# Mutating a nanobody against a YCII-related domain-containing protein

Target, from *Aeromicrobium endophyticum*: MSLFMVQYAYSVGGEERQYVRPKHAGYLASLEESGALVLSGPYADGMGAVFLYRAVDREACESLVRADPFWQGGFVDEWSVREFLVGFGLPDETDRVVVPEGFVFEYPET

Starting nanobody, numbered sequentially: QVQLQESGGGLVQAGGSLRLSCAASGTISGIDLMGWYRQAPGKEREFVATIDSGGITFYADSVKGRFTISRDNAKNTVYLQMNSLKPEDTAVYYCAVRKSSPGDIRKVTSYWGQGTQVTVSS

Folding the sequences together gives this model.
């Protein structure tokens, strides 16, 4: 088993994506329960997200990405998969943030 | 680089069926997602259904159980079978395909059809 860091860049607008967010969250929750997802969350600017997957190889990790409702719905303009080697730290459970259903980030205009 | 030819729209009574087709041609290697989106007048475009290269399907809740997406890989064609149609399904339906570039960082290029009108009368 290896760790893979996956990043998304989302399409601008994001409104179509929010209707799929509950399915995306349910998918990630099932992967977290099975141990296939170590952590994930959106960037605070709303333009992307990070996922740390546990998979036997890169191709297995890519299959997890392609099964994501956000990827399946066509909302991802750019995605990357890179093997990740832990040097320091693991997230504490107290760092977990509950992302509300329908959450949409607003961009700074400055 | 990719051309899409849509067909199968039209006028149908509520409870009826239609089958949409979308054939992809041109530089079609690397297509990893095909699907359908719709837009009713005055509304935002709505996700309907997608199918990936491995045959995994995904549906919007509003159409699940009534619509079926399928794919003919030999013809590079995606189909949308729409059953039990409702007036709320009235929209222009767009076929879309997506290609991801190779490598560690994959840029997605999307190609869209011109749309086909589906009108469901009560």

All structures and binding outcomes here came from computation rather than measurement.

## D32E

The binder's Asp32, in CDR1, formed a salt bridge with target Arg66 and lay against Trp71. The predicted outcome of D32E was a gain of affinity, and this mutant became the running best. Glu32 kept both contacts, and its extra methylene may have placed the carboxylate more comfortably. Elsewhere, binder Lys64 moved away from target Lys23, though binder Lys107 lost a salt bridge.

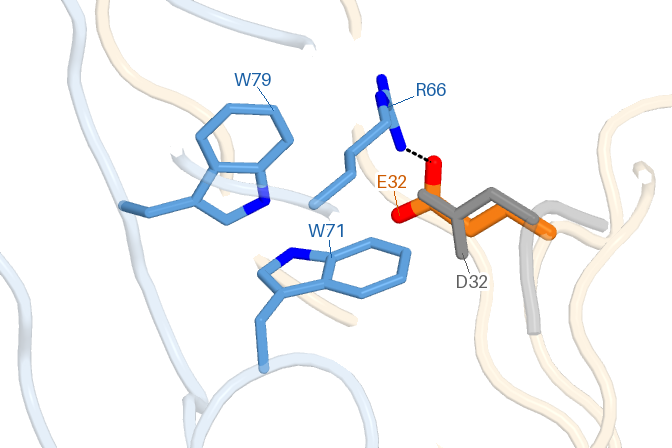
D32E with target Arg66, Trp71 and Trp79 (old side chain gray, new orange, target blue). Each close-up shows one of several predicted models, with close polar atoms joined by dashes; a bond that most other predictions lack is treated as absent in the text.

## L33G, T50G and S100A

Binder Leu33 grazed target Trp71, Gln72 and Gly74, while binder Thr50 and Ser100 hydrogen-bonded to the target's Gln72 backbone and Trp79, respectively. The computed call for this mutant was that binding fell sharply. No reliable complex emerged. Removing two hydroxyls and adding flexible glycines may have loosened the binding surface.

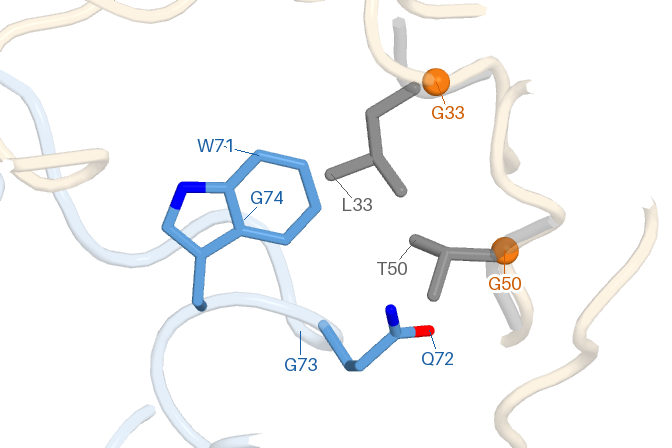
L33G and T50G overlaid on the earlier pose, with target Trp71 through Gly74.

## E32I and T50I

Binder Glu32 paired with target Arg66, and binder Thr50 bonded to the target's Gln72 backbone. E32I with T50I was expected to weaken the complex greatly. Again, no docking arrangement was convincing. Isoleucine offers neither a charge nor a hydroxyl, so either mutation could have been responsible.

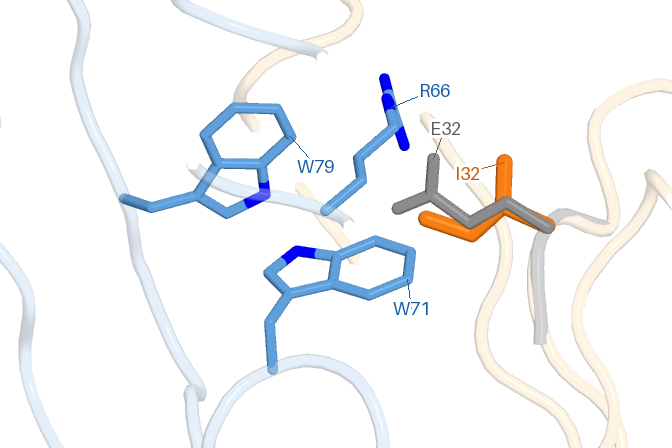
E32I overlaid on the earlier pose, with target Arg66, Trp71 and Trp79.

## F58P

The binder's Phe58, in CDR2, nestled among target Val20, Lys23, Pro69, Gln72 and Gly73. Carrying F58P, the binder was predicted to attach far less firmly. Pro58 reached only Gln72, and binder Phe47 and Arg98 also lost contacts. Proline was probably too small for this patch and may have distorted the binder's strand.

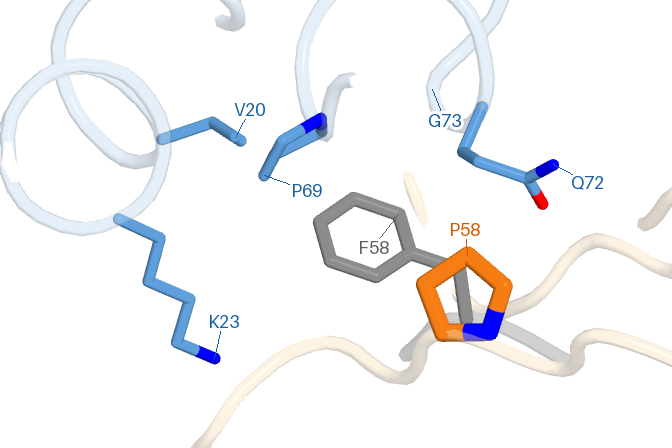
F58P with target Val20, Lys23, Pro69, Gln72 and Gly73.

## F58N and R98G

This mutant replaced the same phenylalanine along with CDR3's Arg98, which hydrogen-bonded to the target backbone at Gly74 and Val76 and paired with Asp77. Incorporating both mutations was predicted to reduce affinity severely. The binder could not be placed with confidence, plausibly because it had lost a hydrophobic anchor and a charged one together.

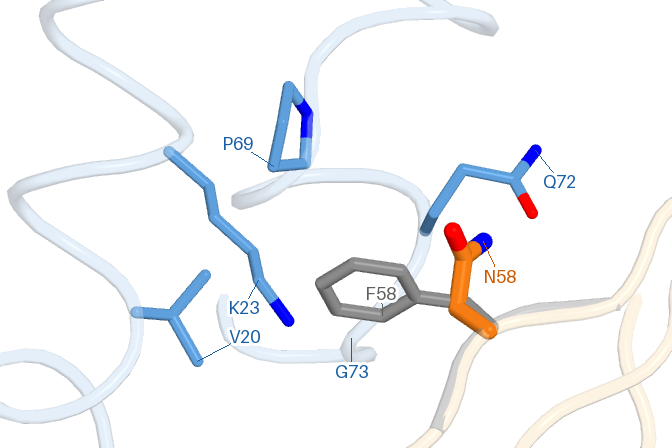
F58N overlaid on the earlier pose, with target Val20, Lys23, Pro69, Gln72 and Gly73.

## I56R and Y59E

In CDR2, Ile56 only brushed target Gln72, and Tyr59 only brushed target Lys23. With the running best as the baseline, I56R and Y59E raised predicted affinity, and both were carried forward. Arg56 hydrogen-bonded to the target's Arg66 backbone and lay against Ala67 and Gln72, while Glu59 stayed peripheral. Longer reach at 56 or negative charge near target Lys23 could have helped.

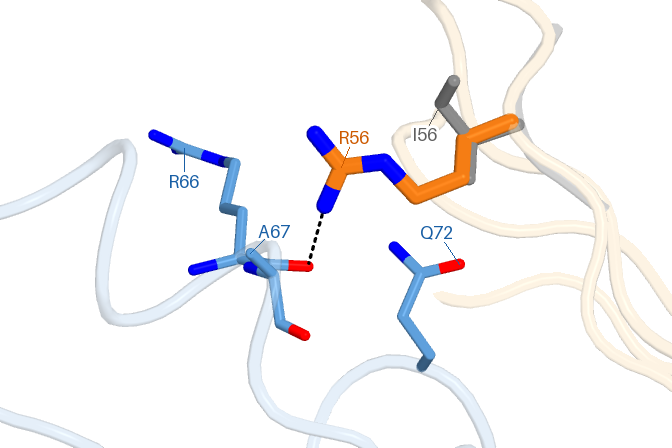
I56R with target Arg66, Ala67 and Gln72.

## V108I

The binder's Val108, in CDR3, rested on target Asp77 and shared a backbone hydrogen bond with it. For V108I, the predicted outcome was a loss of affinity. Ile108 kept those interactions and also reached target Trp71 and Trp79, so the contacts did not explain the loss.

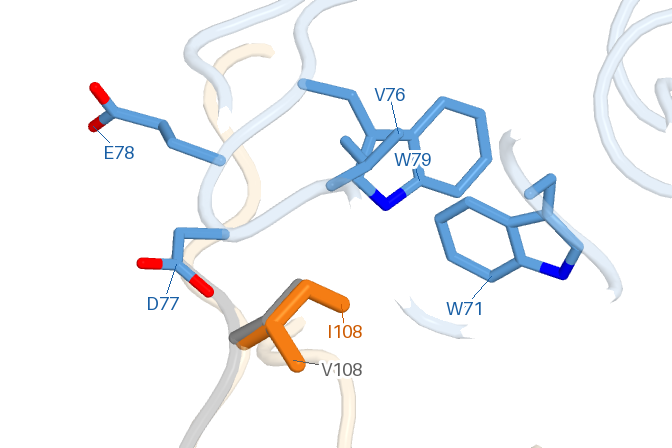
V108I with target Trp71 and Val76 through Trp79.

## D104R, R106N and K107R

Binder Asp104 paired with target Arg58, bonded to the Val81 backbone and touched Arg82. Binder Arg106 lay along target Trp79 and paired with Glu62, but sat near the like-charged Arg66. Binder Lys107 rested on target Glu78.

The computed call was that binding went up, making this triple mutant the running best. Arg104 merely skimmed target Ser80, Asn106 added a hydrogen bond to the target's Trp79 backbone, and Arg107 formed a salt bridge with target Glu78. These gains, with less repulsion from Arg66, apparently outweighed two lost salt bridges and binder Ser100's lost bond to Trp79.

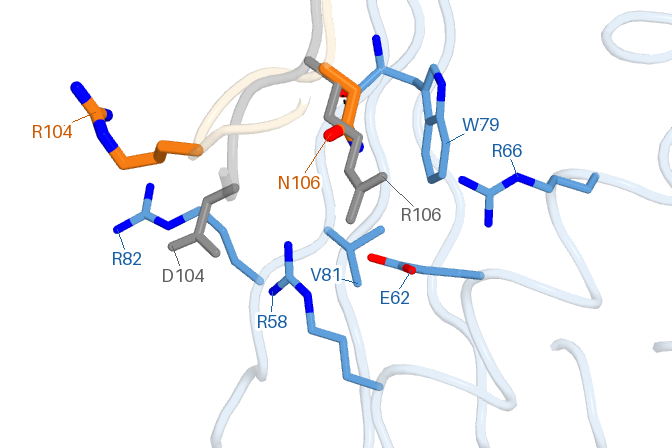
R106N and D104R with target Arg58, Glu62, Arg66, Trp79, Val81 and Arg82.

## L33Y and I105V

Binder Leu33 now leaned on target Gln72, and binder Ile105 on target Glu78. L33Y with I105V was expected to weaken the complex substantially. Val105 kept its contact, and Tyr33 gained hydrogen bonds to the target backbone at Trp71 and Gly74. However, binder Phe47, Asp52 and Arg56 each lost a contact, suggesting that the bulky ring displaced its neighbours.

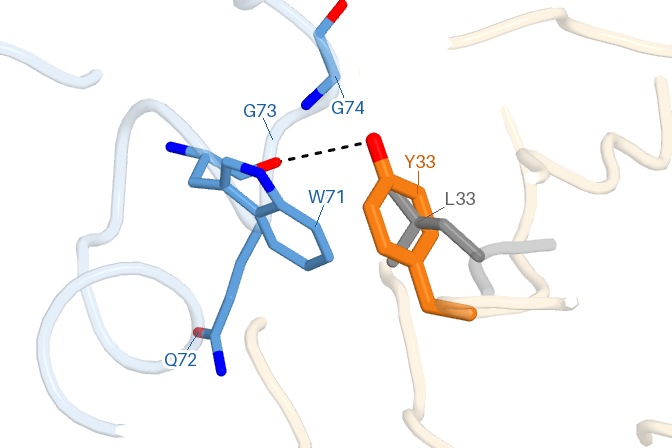
L33Y with target Trp71 through Gly74.

## R98K and V108M

Binder Arg98 held the target's Gly74, Val76 and Asp77, and binder Val108 also met Asp77. Carrying R98K and V108M, the binder was predicted to attach more firmly, and it became the running best. Lys98 preserved arginine's contacts, while Met108 extended to target Trp71 and Trp79. Isoleucine had reached these rings without benefit, so unbranched, flexible methionine may have fitted better, or the gain may have come from lysine.

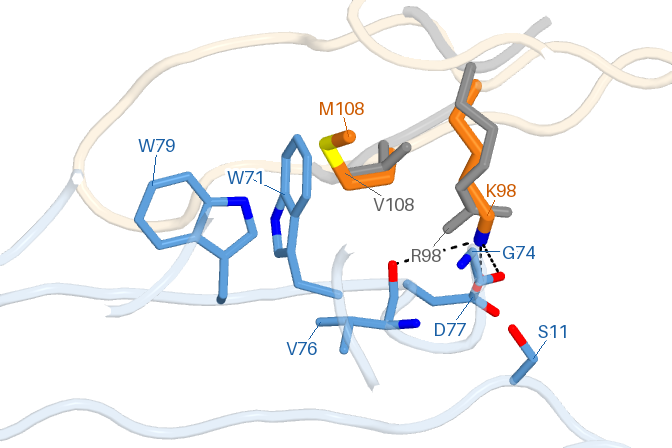
R98K and V108M with target Ser11, Trp71, Gly74, Val76, Asp77 and Trp79.

## L33I, R56Q and N106R

Binder Leu33 and Arg56 both touched target Gln72, with Arg56 also reaching Arg66 and Ala67. Binder Asn106 bonded to the target's Trp79 backbone. Incorporating the three mutations was predicted to reduce affinity. Ile33 shifted to target Trp71, Gln56 kept only Gln72, and Arg106 regained target Glu62 while again approaching Arg66. Any of these changes could have contributed.

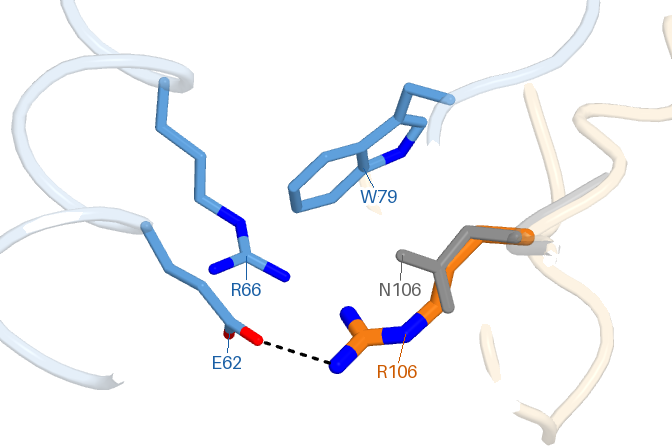
N106R with target Glu62, Arg66 and Trp79.

## R56M

The binder's Arg56 bonded to the target's Arg66 backbone and touched Ala67 and Gln72. R56M kept predicted affinity at about the baseline, and the running best was retained. Met56 contacted only Gln72, so arginine's hydrogen bond seemed dispensable, which cautions against crediting it for the earlier gain.

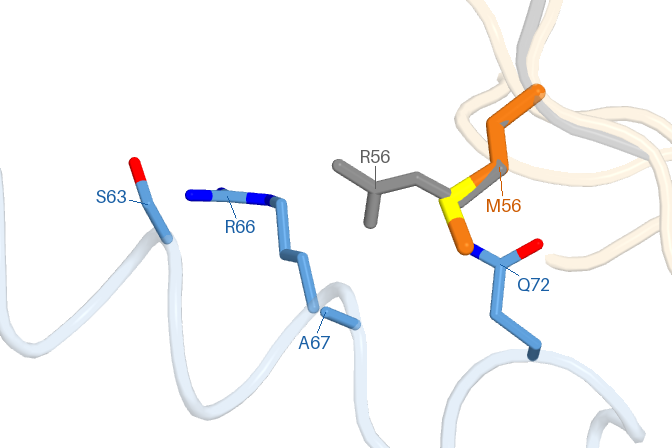
R56M with target Ser63, Arg66, Ala67 and Gln72.

## N106R

Binder Asn106, with its hydrogen bonds to the target's Trp79 backbone, was next mutated alone. The predicted outcome was a loss of affinity. Arg106 paired with target Glu62 but gave up asparagine's extra hydrogen bond and neighboured Arg66. Binder Lys98 also lost its links to target Val76 and Asp77. A small, neutral, polar side chain apparently suited this position better than a long cation.

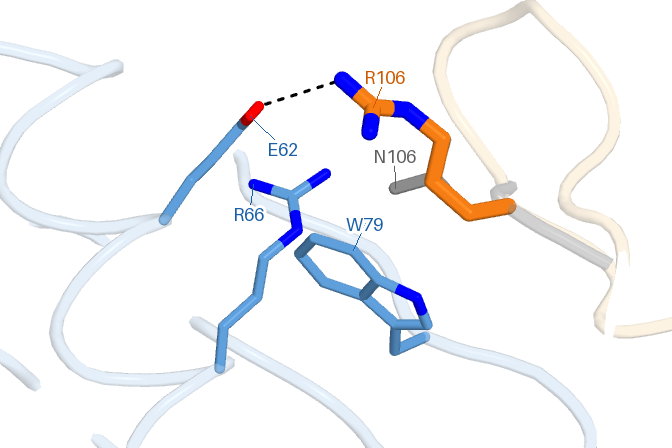
N106R with target Glu62, Arg66 and Trp79.

## D52E, R56E and K98P

Binder Asp52 hydrogen-bonded to target Gln72, beside binder Arg56, while binder Lys98 held target Gly74, Val76 and Asp77. The computed call for this mutant was that binding dropped steeply. No trustworthy complex was found. Proline could supply neither lysine's charge nor its hydrogen bonds, making it a likely cause, although the glutamates were not tested separately.

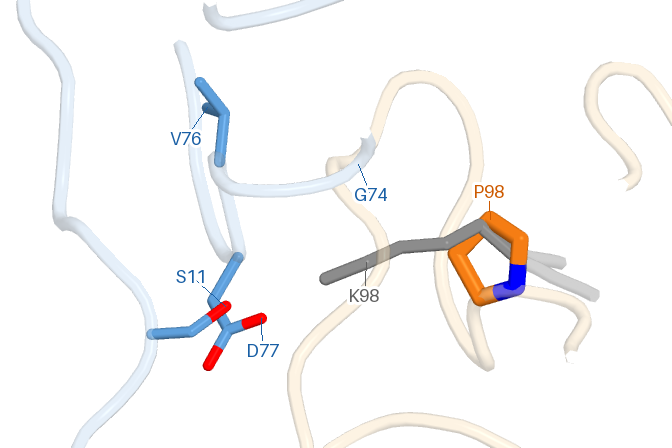
K98P overlaid on the earlier pose, with target Ser11, Gly74, Val76 and Asp77.

## R56S and F58M

Binder Arg56 reached target Arg66, Ala67 and Gln72, and binder Phe58 covered the patch around target Pro69. R56S with F58M was expected to leave the complex about as strong, and neither was adopted. Ser56 hardly met the target, while Met58 kept target Pro69 and Gln72. Unlike proline, methionine may have supplied enough hydrophobic bulk without straining the backbone.

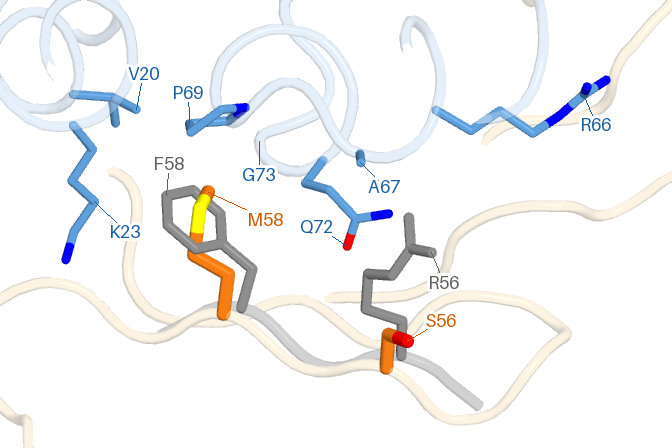
F58M and R56S with target Val20, Lys23, Arg66, Ala67, Pro69, Gln72 and Gly73.

## E32W

Binder Glu32 still paired with target Arg66 and rested on Trp71. Carrying E32W, the binder was predicted to attach much less firmly. Trp32 touched both residues but could form no salt bridge, and binder Leu33 and Lys98 each lost a contact. Aromatic bulk seemed a poor substitute for negative charge.

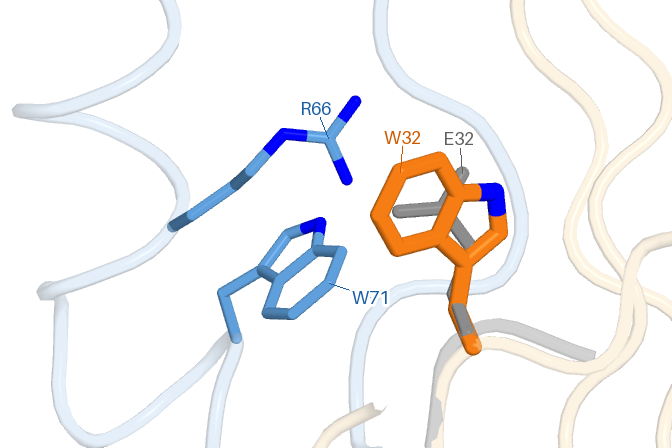
E32W with target Arg66 and Trp71.

## E32S and N106L

This mutant altered both the binder's Glu32, partner of target Arg66, and its Asn106, partner of target Trp79. Incorporating E32S and N106L was predicted to reduce affinity markedly. Ser32 kept only target Trp71, and Leu106 stayed against Trp79 but lacked asparagine's extra hydrogen bond. Both losses probably mattered, and binder Leu33, Arg56 and Lys98 shed contacts too.

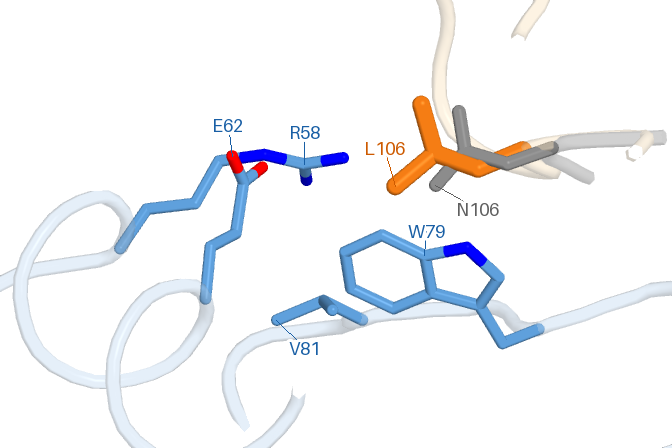
N106L with target Arg58, Glu62, Trp79 and Val81.

## What the target wants from a binder

The best design carried D32E, I56R, Y59E, R98K, D104R, R106N, K107R and V108M. Its interface was modelled confidently, and its predicted binding far exceeded that of the start.

Final sequence: QVQLQESGGGLVQAGGSLRLSCAASGTISGIELMGWYRQAPGKEREFVATIDSGGRTFEADSVKGRFTISRDNAKNTVYLQMNSLKPEDTAVYYCAVKKSSPGRINRMTSYWGQGTQVTVSS

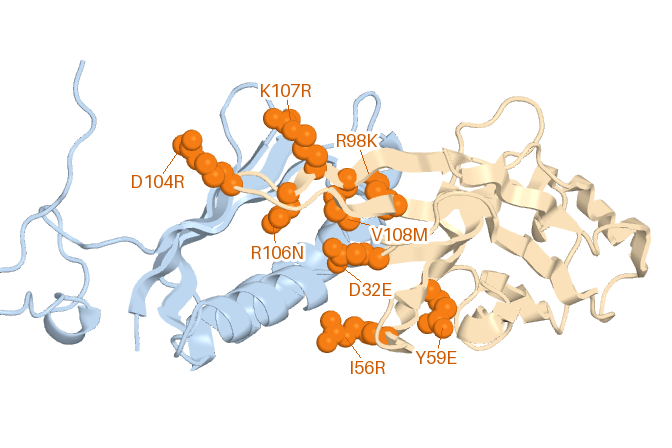
The final complex, with the target pale blue, the binder pale orange and mutated side chains as orange spheres.

The predictions favored an acid at binder position 32, preferably glutamate, facing target Arg66. They also favored a large hydrophobic residue at 58, phenylalanine or possibly methionine, over target Pro69 and Gln72. Position 98 appeared to need lysine or arginine for target Asp77 and the nearby backbone, although it was never mutated alone.

Along the target strand from Asp77 to Trp79, the favored binder kept its backbone pairing and placed asparagine at 106. Arg107 and Met108 suited this strand too, but each arrived with other mutations. Binder Leu33 and Thr50 seemed worth keeping, whereas position 56 was comparatively tolerant.

The predictions argued against removing the charge at binder position 32 or 98, and against proline at 58, arginine at 106, isoleucine at 108 and probably tyrosine at 33. Added contacts did not reliably improve predicted binding, especially when existing ones were lost.